# Designing a minibinder against dTDP-4-dehydrorhamnose 3,5-epimerase

Our target is a bacterial dTDP-4-dehydrorhamnose 3,5-epimerase.

Target sequence: MRVVETDILGCFIIYPTVFNDYRGSFTELFNLERYIDIGIIDRNTKFVQDNISFSVSGTIRGLHFQKGIHAQAKLVTCLMGRVLDVIVDCRKSSPSFGKVLTYDIDSVAKQQIYIPRGCAHGFAVLSDSAYFMYKCDNYYNRESDSGIVYNDPDLKINWFVDNGLPLISEKDRNLPTWNNCYKFE

Starting minibinder: MEFPASDVRFLRRIFRKYPRDIGDSDFDELEEQLFNLMRHRYRDRMTEEEFKDNLRRIFEEVR

A model of the two together, with the target as the first chain:
Amino acid sequence: MRVVETDILGCFIIYPTVFNDYRGSFTELFNLERYIDIGIIDRNTKFVQDNISFSVSGTIRGLHFQKGIHAQAKLVTCLMGRVLDVIVDCRKSSPSFGKVLTYDIDSVAKQQIYIPRGCAHGFAVLSDSAYFMYKCDNYYNRESDSGIVYNDPDLKINWFVDNGLPLISEKDRNLPTWNNCYKFE
Amino acid sequence: MEFPASDVRFLRRIFRKYPRDIGDSDFDELEEQLFNLMRHRYRDRMTEEEFKDNLRRIFEEVR
């Protein structure tokens, strides 16, 4: 297992060990004790909800967070395909406040990204399709669900999908701008 | 070192979306974005200069 610190405090890229042979591959997807021992995940962290999505090429989902006490840390993984993963630090007291990170991750290297509470998260499908999975340390809460609009003029995120033709929900198109979005303390 | 085949295919797909006569400053911006996107794959195995040289070579092959 190799761990890469990112420019967002508490955000890590995790390269698990992938065992390959002529039949395919095996990877330990999650081991709580191992992640606590390395210091990636707080010992009090409890992942309580796992989500999976299937998305076609050119899909953008995000940028999402839940406000207040419903905030979520996430451990994200691409199970099939290749995605651009985007993280924005929305924590006003953080030394990385306002930092935008983009990483391409895929189902061959099986990178995981640990995203601490207080960050916005989204992804774009770069392959023909993708299965994307994430663990959350807090339950979904509709009233706290919010985020940042994908095409914010100040963040200027290049999603590497066809300009003008991304597949994105009406909800995500109408998320607040960076200047107007909720910020964490 | 050279990019693995899956990364070469990905980069070719990206570059085919850009005009063959892309200006130098627009290409430099794209190059920097791709380096930042992908550097986590190559951090200890390829320098930034090596990465960008390989990237430019692939672009010239596609254009």

Every structure and effect we discuss comes from comparing computed models of the complex, and none has been measured.

## F10L + L37F + H40Q

We begin with F10L in the binder's first helix and L37F + H40Q in its second, and predicted affinity is essentially unchanged. Neither this candidate nor the starting design can be placed reliably on the target, so we have no contacts to compare. We keep the starting design.

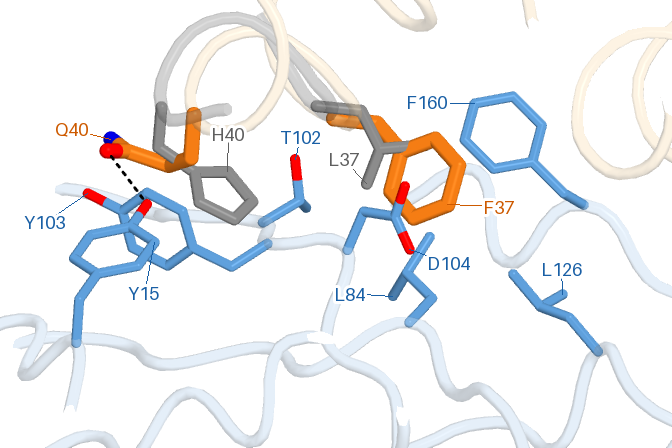
L37F and H40Q near target Y15, L84 and D104, with old side chains in gray, new ones in orange and target residues in blue. In every panel, a dashed line is a polar contact in that particular model; the text goes by what most predictions agree on, which may be fewer bonds.

## R41Q

R41Q, in the second helix, underperforms the starting design in silico. It removes a positive charge, but with both placements uncertain, contacts cannot tell us why that hurts. The arginine stays.

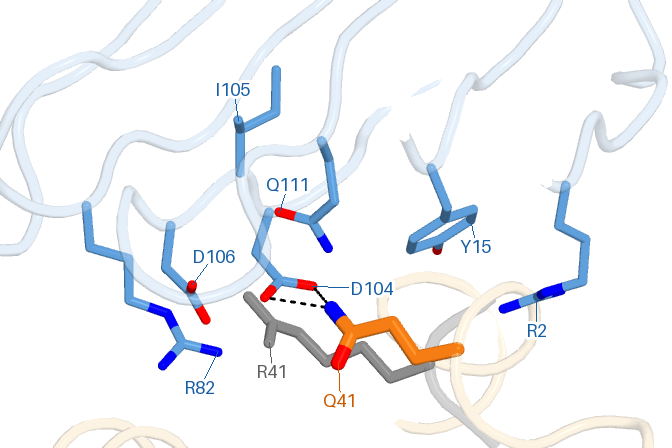
R41Q with target R82, D104 and D106.

## L37I

With L37I, also in the second helix, predicted affinity rises sharply. We now have a well-defined complex. The isoleucine rests against target L84, T102 and F160, while its backbone hydrogen-bonds to the backbone of target D104.

Notice that leucine and isoleucine have the same atoms. Isoleucine branches closer to the backbone, and perhaps leucine's bulky far end gets in the way of a close approach. This candidate becomes the best design so far.

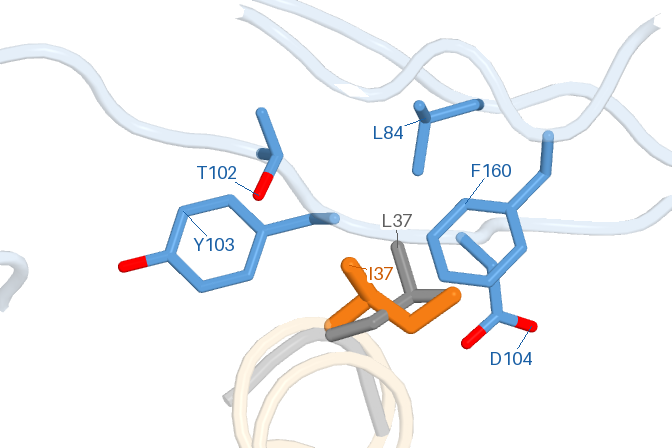
L37I with target L84, T102, D104 and F160.

## L34F

One helical turn earlier, L34F is predicted to bind more weakly than the best design so far. Both side chains touch target F160, but the neighbors change. Binder I14 loses its contact with F160, and binder Q33 stops nestling against target N158 and F160, although binder R41 gains a contact with target D104. The larger ring probably crowds an already well-filled patch, so we keep leucine.

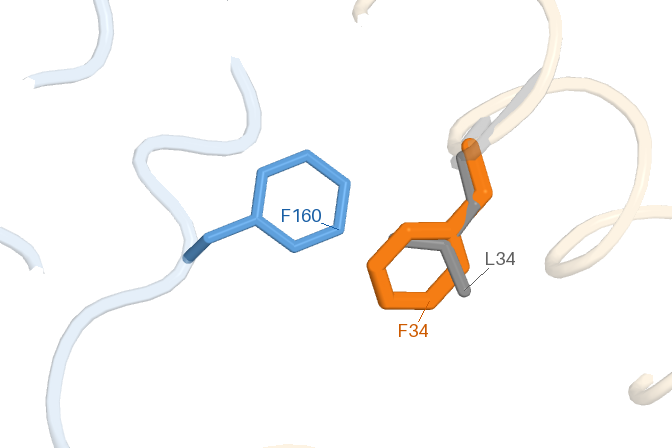
L34F beside target F160.

## D7Q

Predicted affinity falls with D7Q, in the first helix. The aspartate forms a salt bridge with target R82, while sitting near the like charge of target D106. Glutamine removes that repulsion, but offers R82 only a neutral hydrogen bond. The charge pairing seems to be worth more than the repulsion costs, and D7 stays.

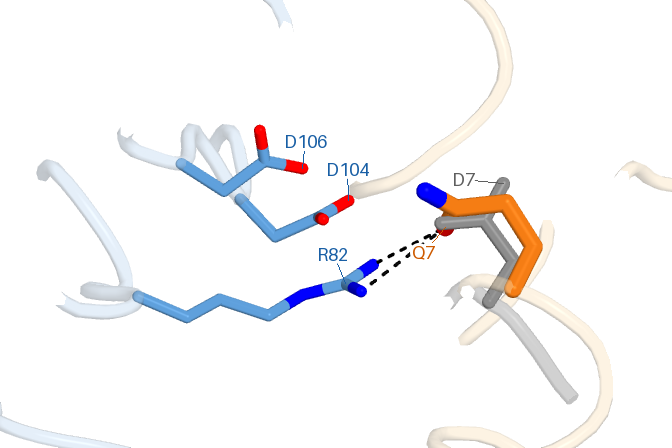
D7Q with target R82, D104 and D106.

## H40L

H40L, in the second helix, underperforms by a wide margin in silico. Look at how much the histidine does: it lies against target I13, Y103 and Q111, and hydrogen-bonds to target Y15 and the backbone of target D104. With leucine, the binder has no dependable placement. A purely hydrophobic side chain presumably cannot replace a ring that both fits the surface and makes hydrogen bonds. We keep H40.

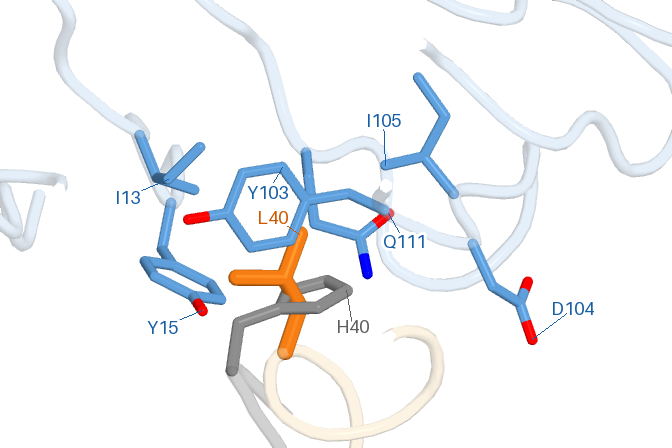
H40L among target I13, Y15, Y103, D104 and Q111.

## R13S + I37L + H40D

Together, R13S + I37L + H40D are predicted to bind far more weakly, and the complex becomes uncertain. In the first helix, binder R13 had hydrogen-bonded to target S57, touched target S127 and formed a salt bridge with target D128. Serine has neither its reach nor its charge. The candidate also restores the starting leucine and removes the histidine ring. Any of these could contribute, and we carry none forward.

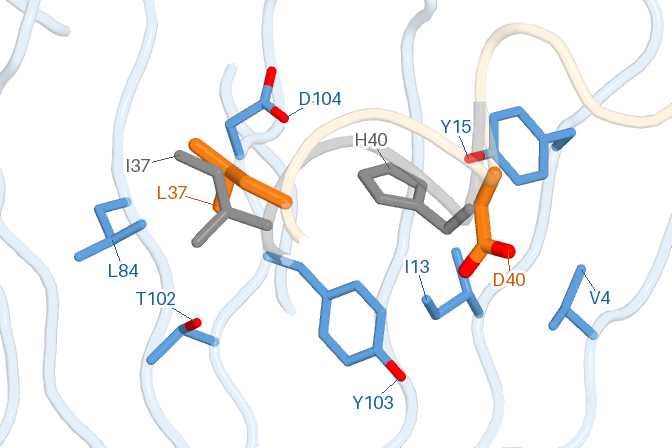
H40D and I37L with target Y15, L84, Y103 and D104.

## R13S + L34F + I37L

For R13S + L34F + I37L, predicted affinity drops steeply. H40 is present this time, yet the model still cannot settle on a placement. L34F was unfavorable alone, as was leucine at 37 relative to isoleucine, so we cannot tell what R13S adds. The best design so far stands.

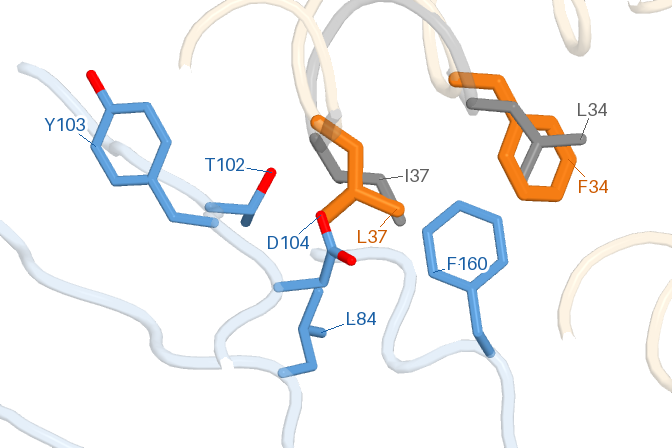
I37L and L34F with target L84, T102 and F160.

## F10M

F10M, in the first helix, is predicted to bind much more weakly. The phenylalanine sits against target R82 and L126, and with methionine the defined complex is lost. Both residues are hydrophobic, so the likely difference is shape: a rigid, flat ring may brace against this surface better than a flexible chain. F10 stays.

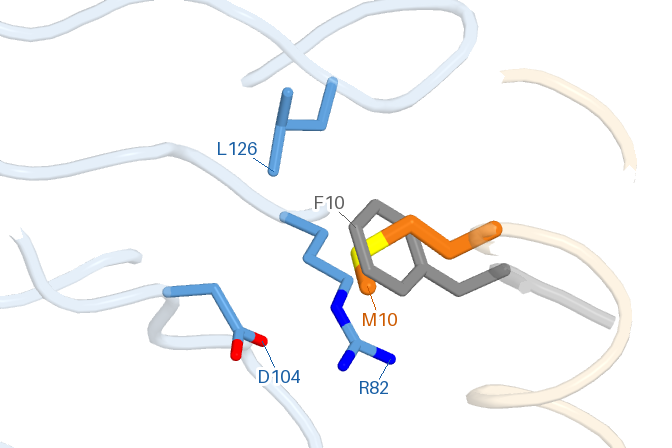
F10M with target R82, D104 and L126.

## D7R + L34N

The pair D7R + L34N underperforms badly in silico. No reliable placement remains, so we reason from the earlier contacts. Arginine would put a positive charge beside target R82, where we had a salt bridge, and asparagine would put a polar group against target F160. Both look unfavorable, but we cannot divide the blame. We discard the pair.

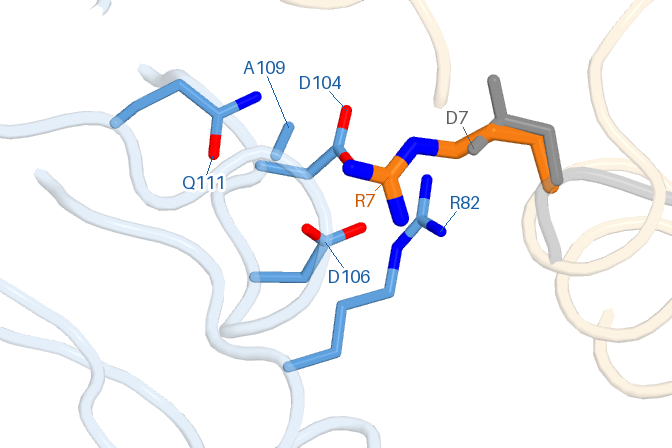
D7R, laid onto the earlier design's pose, with target R82, D104 and D106.

## I37A

Predicted affinity rises with I37A. Alanine gives up the isoleucine's contacts with target L84, T102 and F160, yet keeps the backbone hydrogen bond to target D104. Meanwhile, binder F10 and M38 come into contact with D104, and binder L30 reaches F160.

One reading is that a smaller side chain lets both helices settle against the target, which would also fit leucine's poor showing. This is now the best design so far.

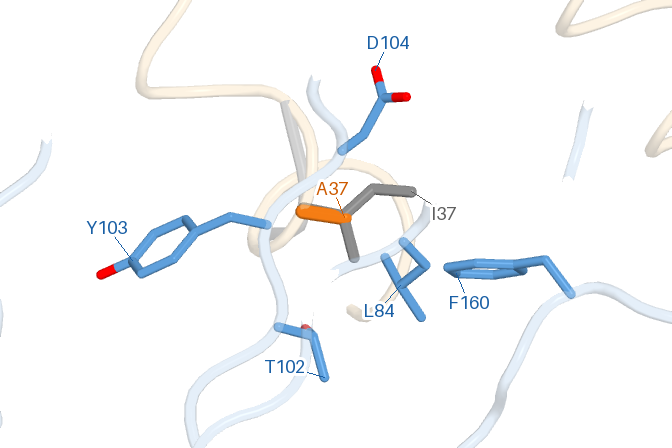
I37A with target L84, T102, D104 and F160.

## R39Y + R41K + D44E

Around the end of the second helix, R39Y + R41K + D44E outperforms the best design so far in silico. In the loop, D44 had no lasting contact, whereas the longer glutamate lies along target R2 and forms a salt bridge with it. Lysine at 41 keeps the salt bridge to target D104 and remains near the like charge of target R82, but loses arginine's other interactions with D104 and its bridge to target D106. R39 only grazed target D7, and tyrosine finds no regular partner.

The first helix adjusts too. Binder S6 gains a backbone hydrogen bond to R82, F10 trades D104 for target F160, and R13 loses its bridge to target D128. The new bridge to R2 is a plausible source of the gain, though it is not tested alone. We carry all three mutations forward.

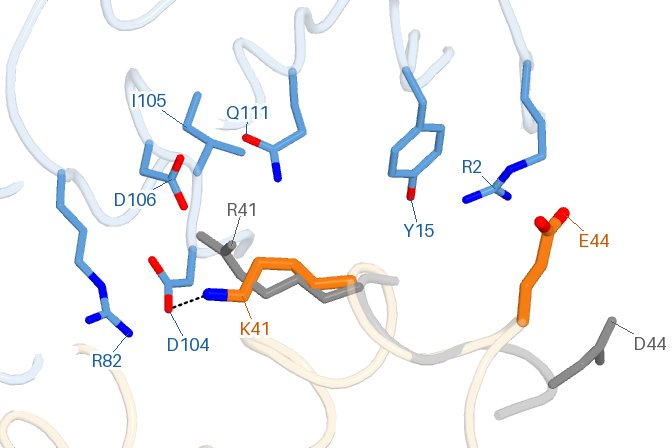
R41K and D44E with target R2, R82, D104 and D106.

## K17D + A37L + E44L

With K17D + A37L + E44L, predicted affinity falls a long way. In the first helix, K17 had hydrogen-bonded to the backbone of target V161, and aspartate instead brings a like charge near target D162. Leucine at 44 still touches target R2 but cannot form the salt bridge.

Leucine at 37 keeps the backbone hydrogen bond and touches target L84, T102, Y103, D104 and F160, while binder M38 loses contact with D104. Added contact need not mean a better fit. The causes remain entangled, and we keep none of these mutations.

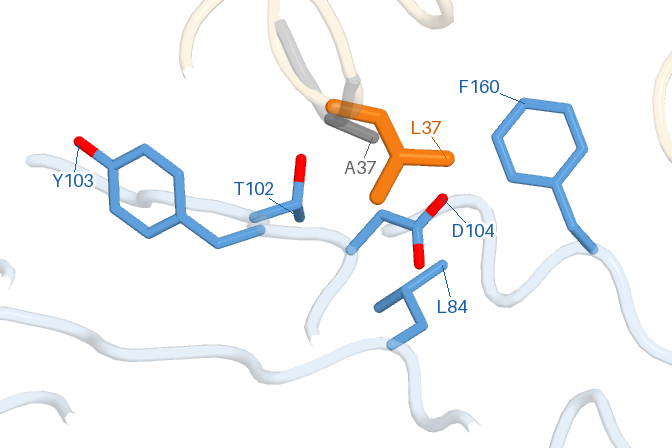
A37L with target L84, T102, Y103, D104 and F160.

## S6A

S6A, in the first helix, leaves predicted affinity about level. The hydrogen bond to target R82 comes from the binder's backbone, so alanine makes it too, and the hydroxyl appears dispensable. With nothing gained, we stay with serine.

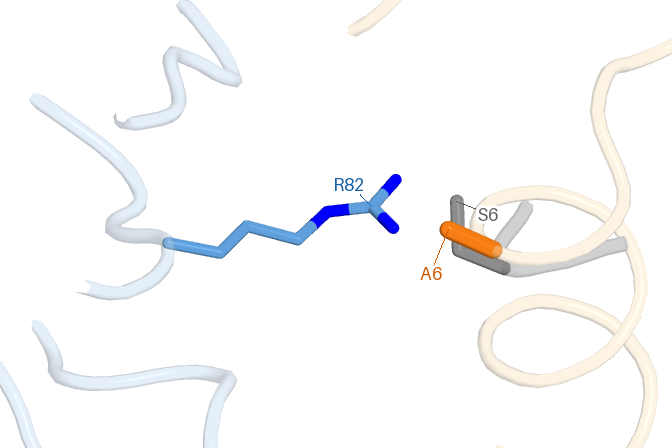
S6A beside target R82.

## K17Q + D24E

K17Q + D24E is predicted to bind more tightly. In place of lysine's hydrogen bond to the backbone of target V161, glutamine leans on target D162 and hydrogen-bonds to both that residue and the backbone of target N163. Binder R13 also gains a salt bridge with D162.

Position 24, in the second helix, makes no sustained contact with either side chain. That points toward glutamine, whose amide can donate and accept hydrogen bonds, though the pair leaves this unproven. We adopt both mutations.

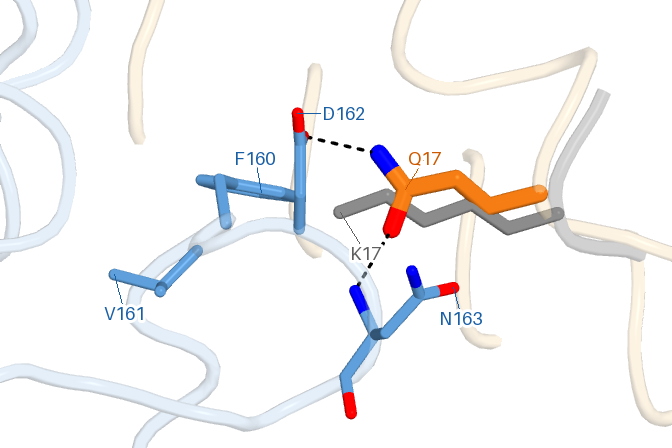
K17Q with target V161, D162 and N163.

## R9A + I22M + R63Q

R9A + I22M + R63Q performs about the same in silico. Position 9 is in the first helix, the others are in loops, and none engages the target consistently before or after. That probably explains the flat result, and we leave these mutations out.

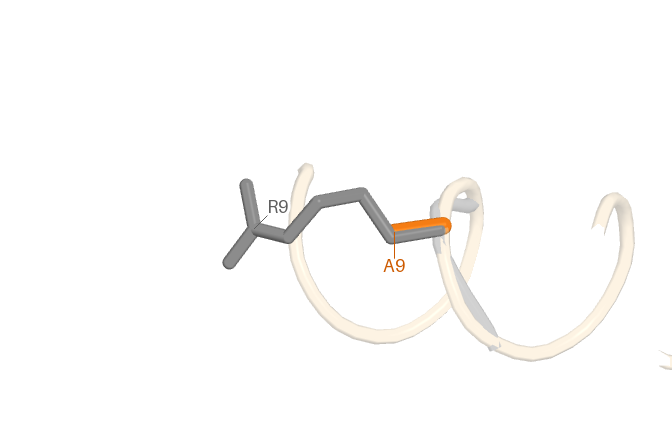
R9A, with no target residue close enough to be drawn.

## What this target wants from a binder

The best design overall carries K17Q + D24E + L37A + R39Y + R41K + D44E. It has a confidently modelled interface and is predicted to bind far more tightly than the starting design.

Final sequence: MEFPASDVRFLRRIFRQYPRDIGESDFDELEEQLFNAMYHKYRERMTEEEFKDNLRRIFEEVR

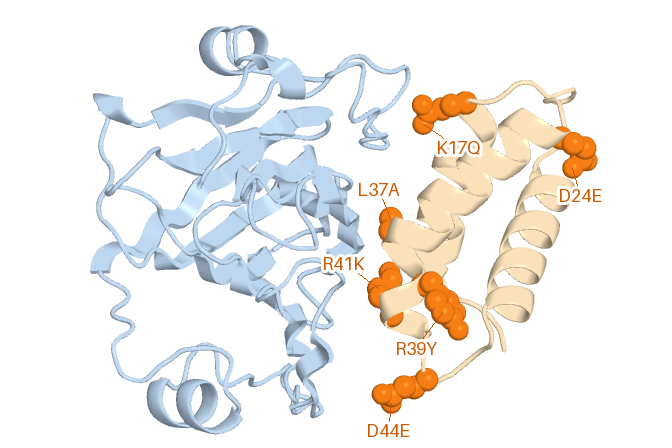
The whole final complex, with the target in pale blue, the binder in pale orange and side chains that differ from the start as orange spheres.

The predictions favor a small residue at binder position 37, with its backbone hydrogen-bonded to target D104. They also favor an aromatic ring at 10 against target R82, L126 and F160, moderately sized hydrophobic residues at 14 and 34 around F160, and histidine at 40 beside target Y15 and Y103.

Around this core, they favor an acid at binder position 7 for target R82. With less certainty, since these were changed in groups, they favor glutamate at 44 for target R2, a positive charge at 41 for target D104, and arginine at 13 with glutamine at 17 for target D162.

The models argue against leucine at 37 or 40, phenylalanine at 34 and methionine at 10, and probably against a positive charge at 7 or an acid at 17.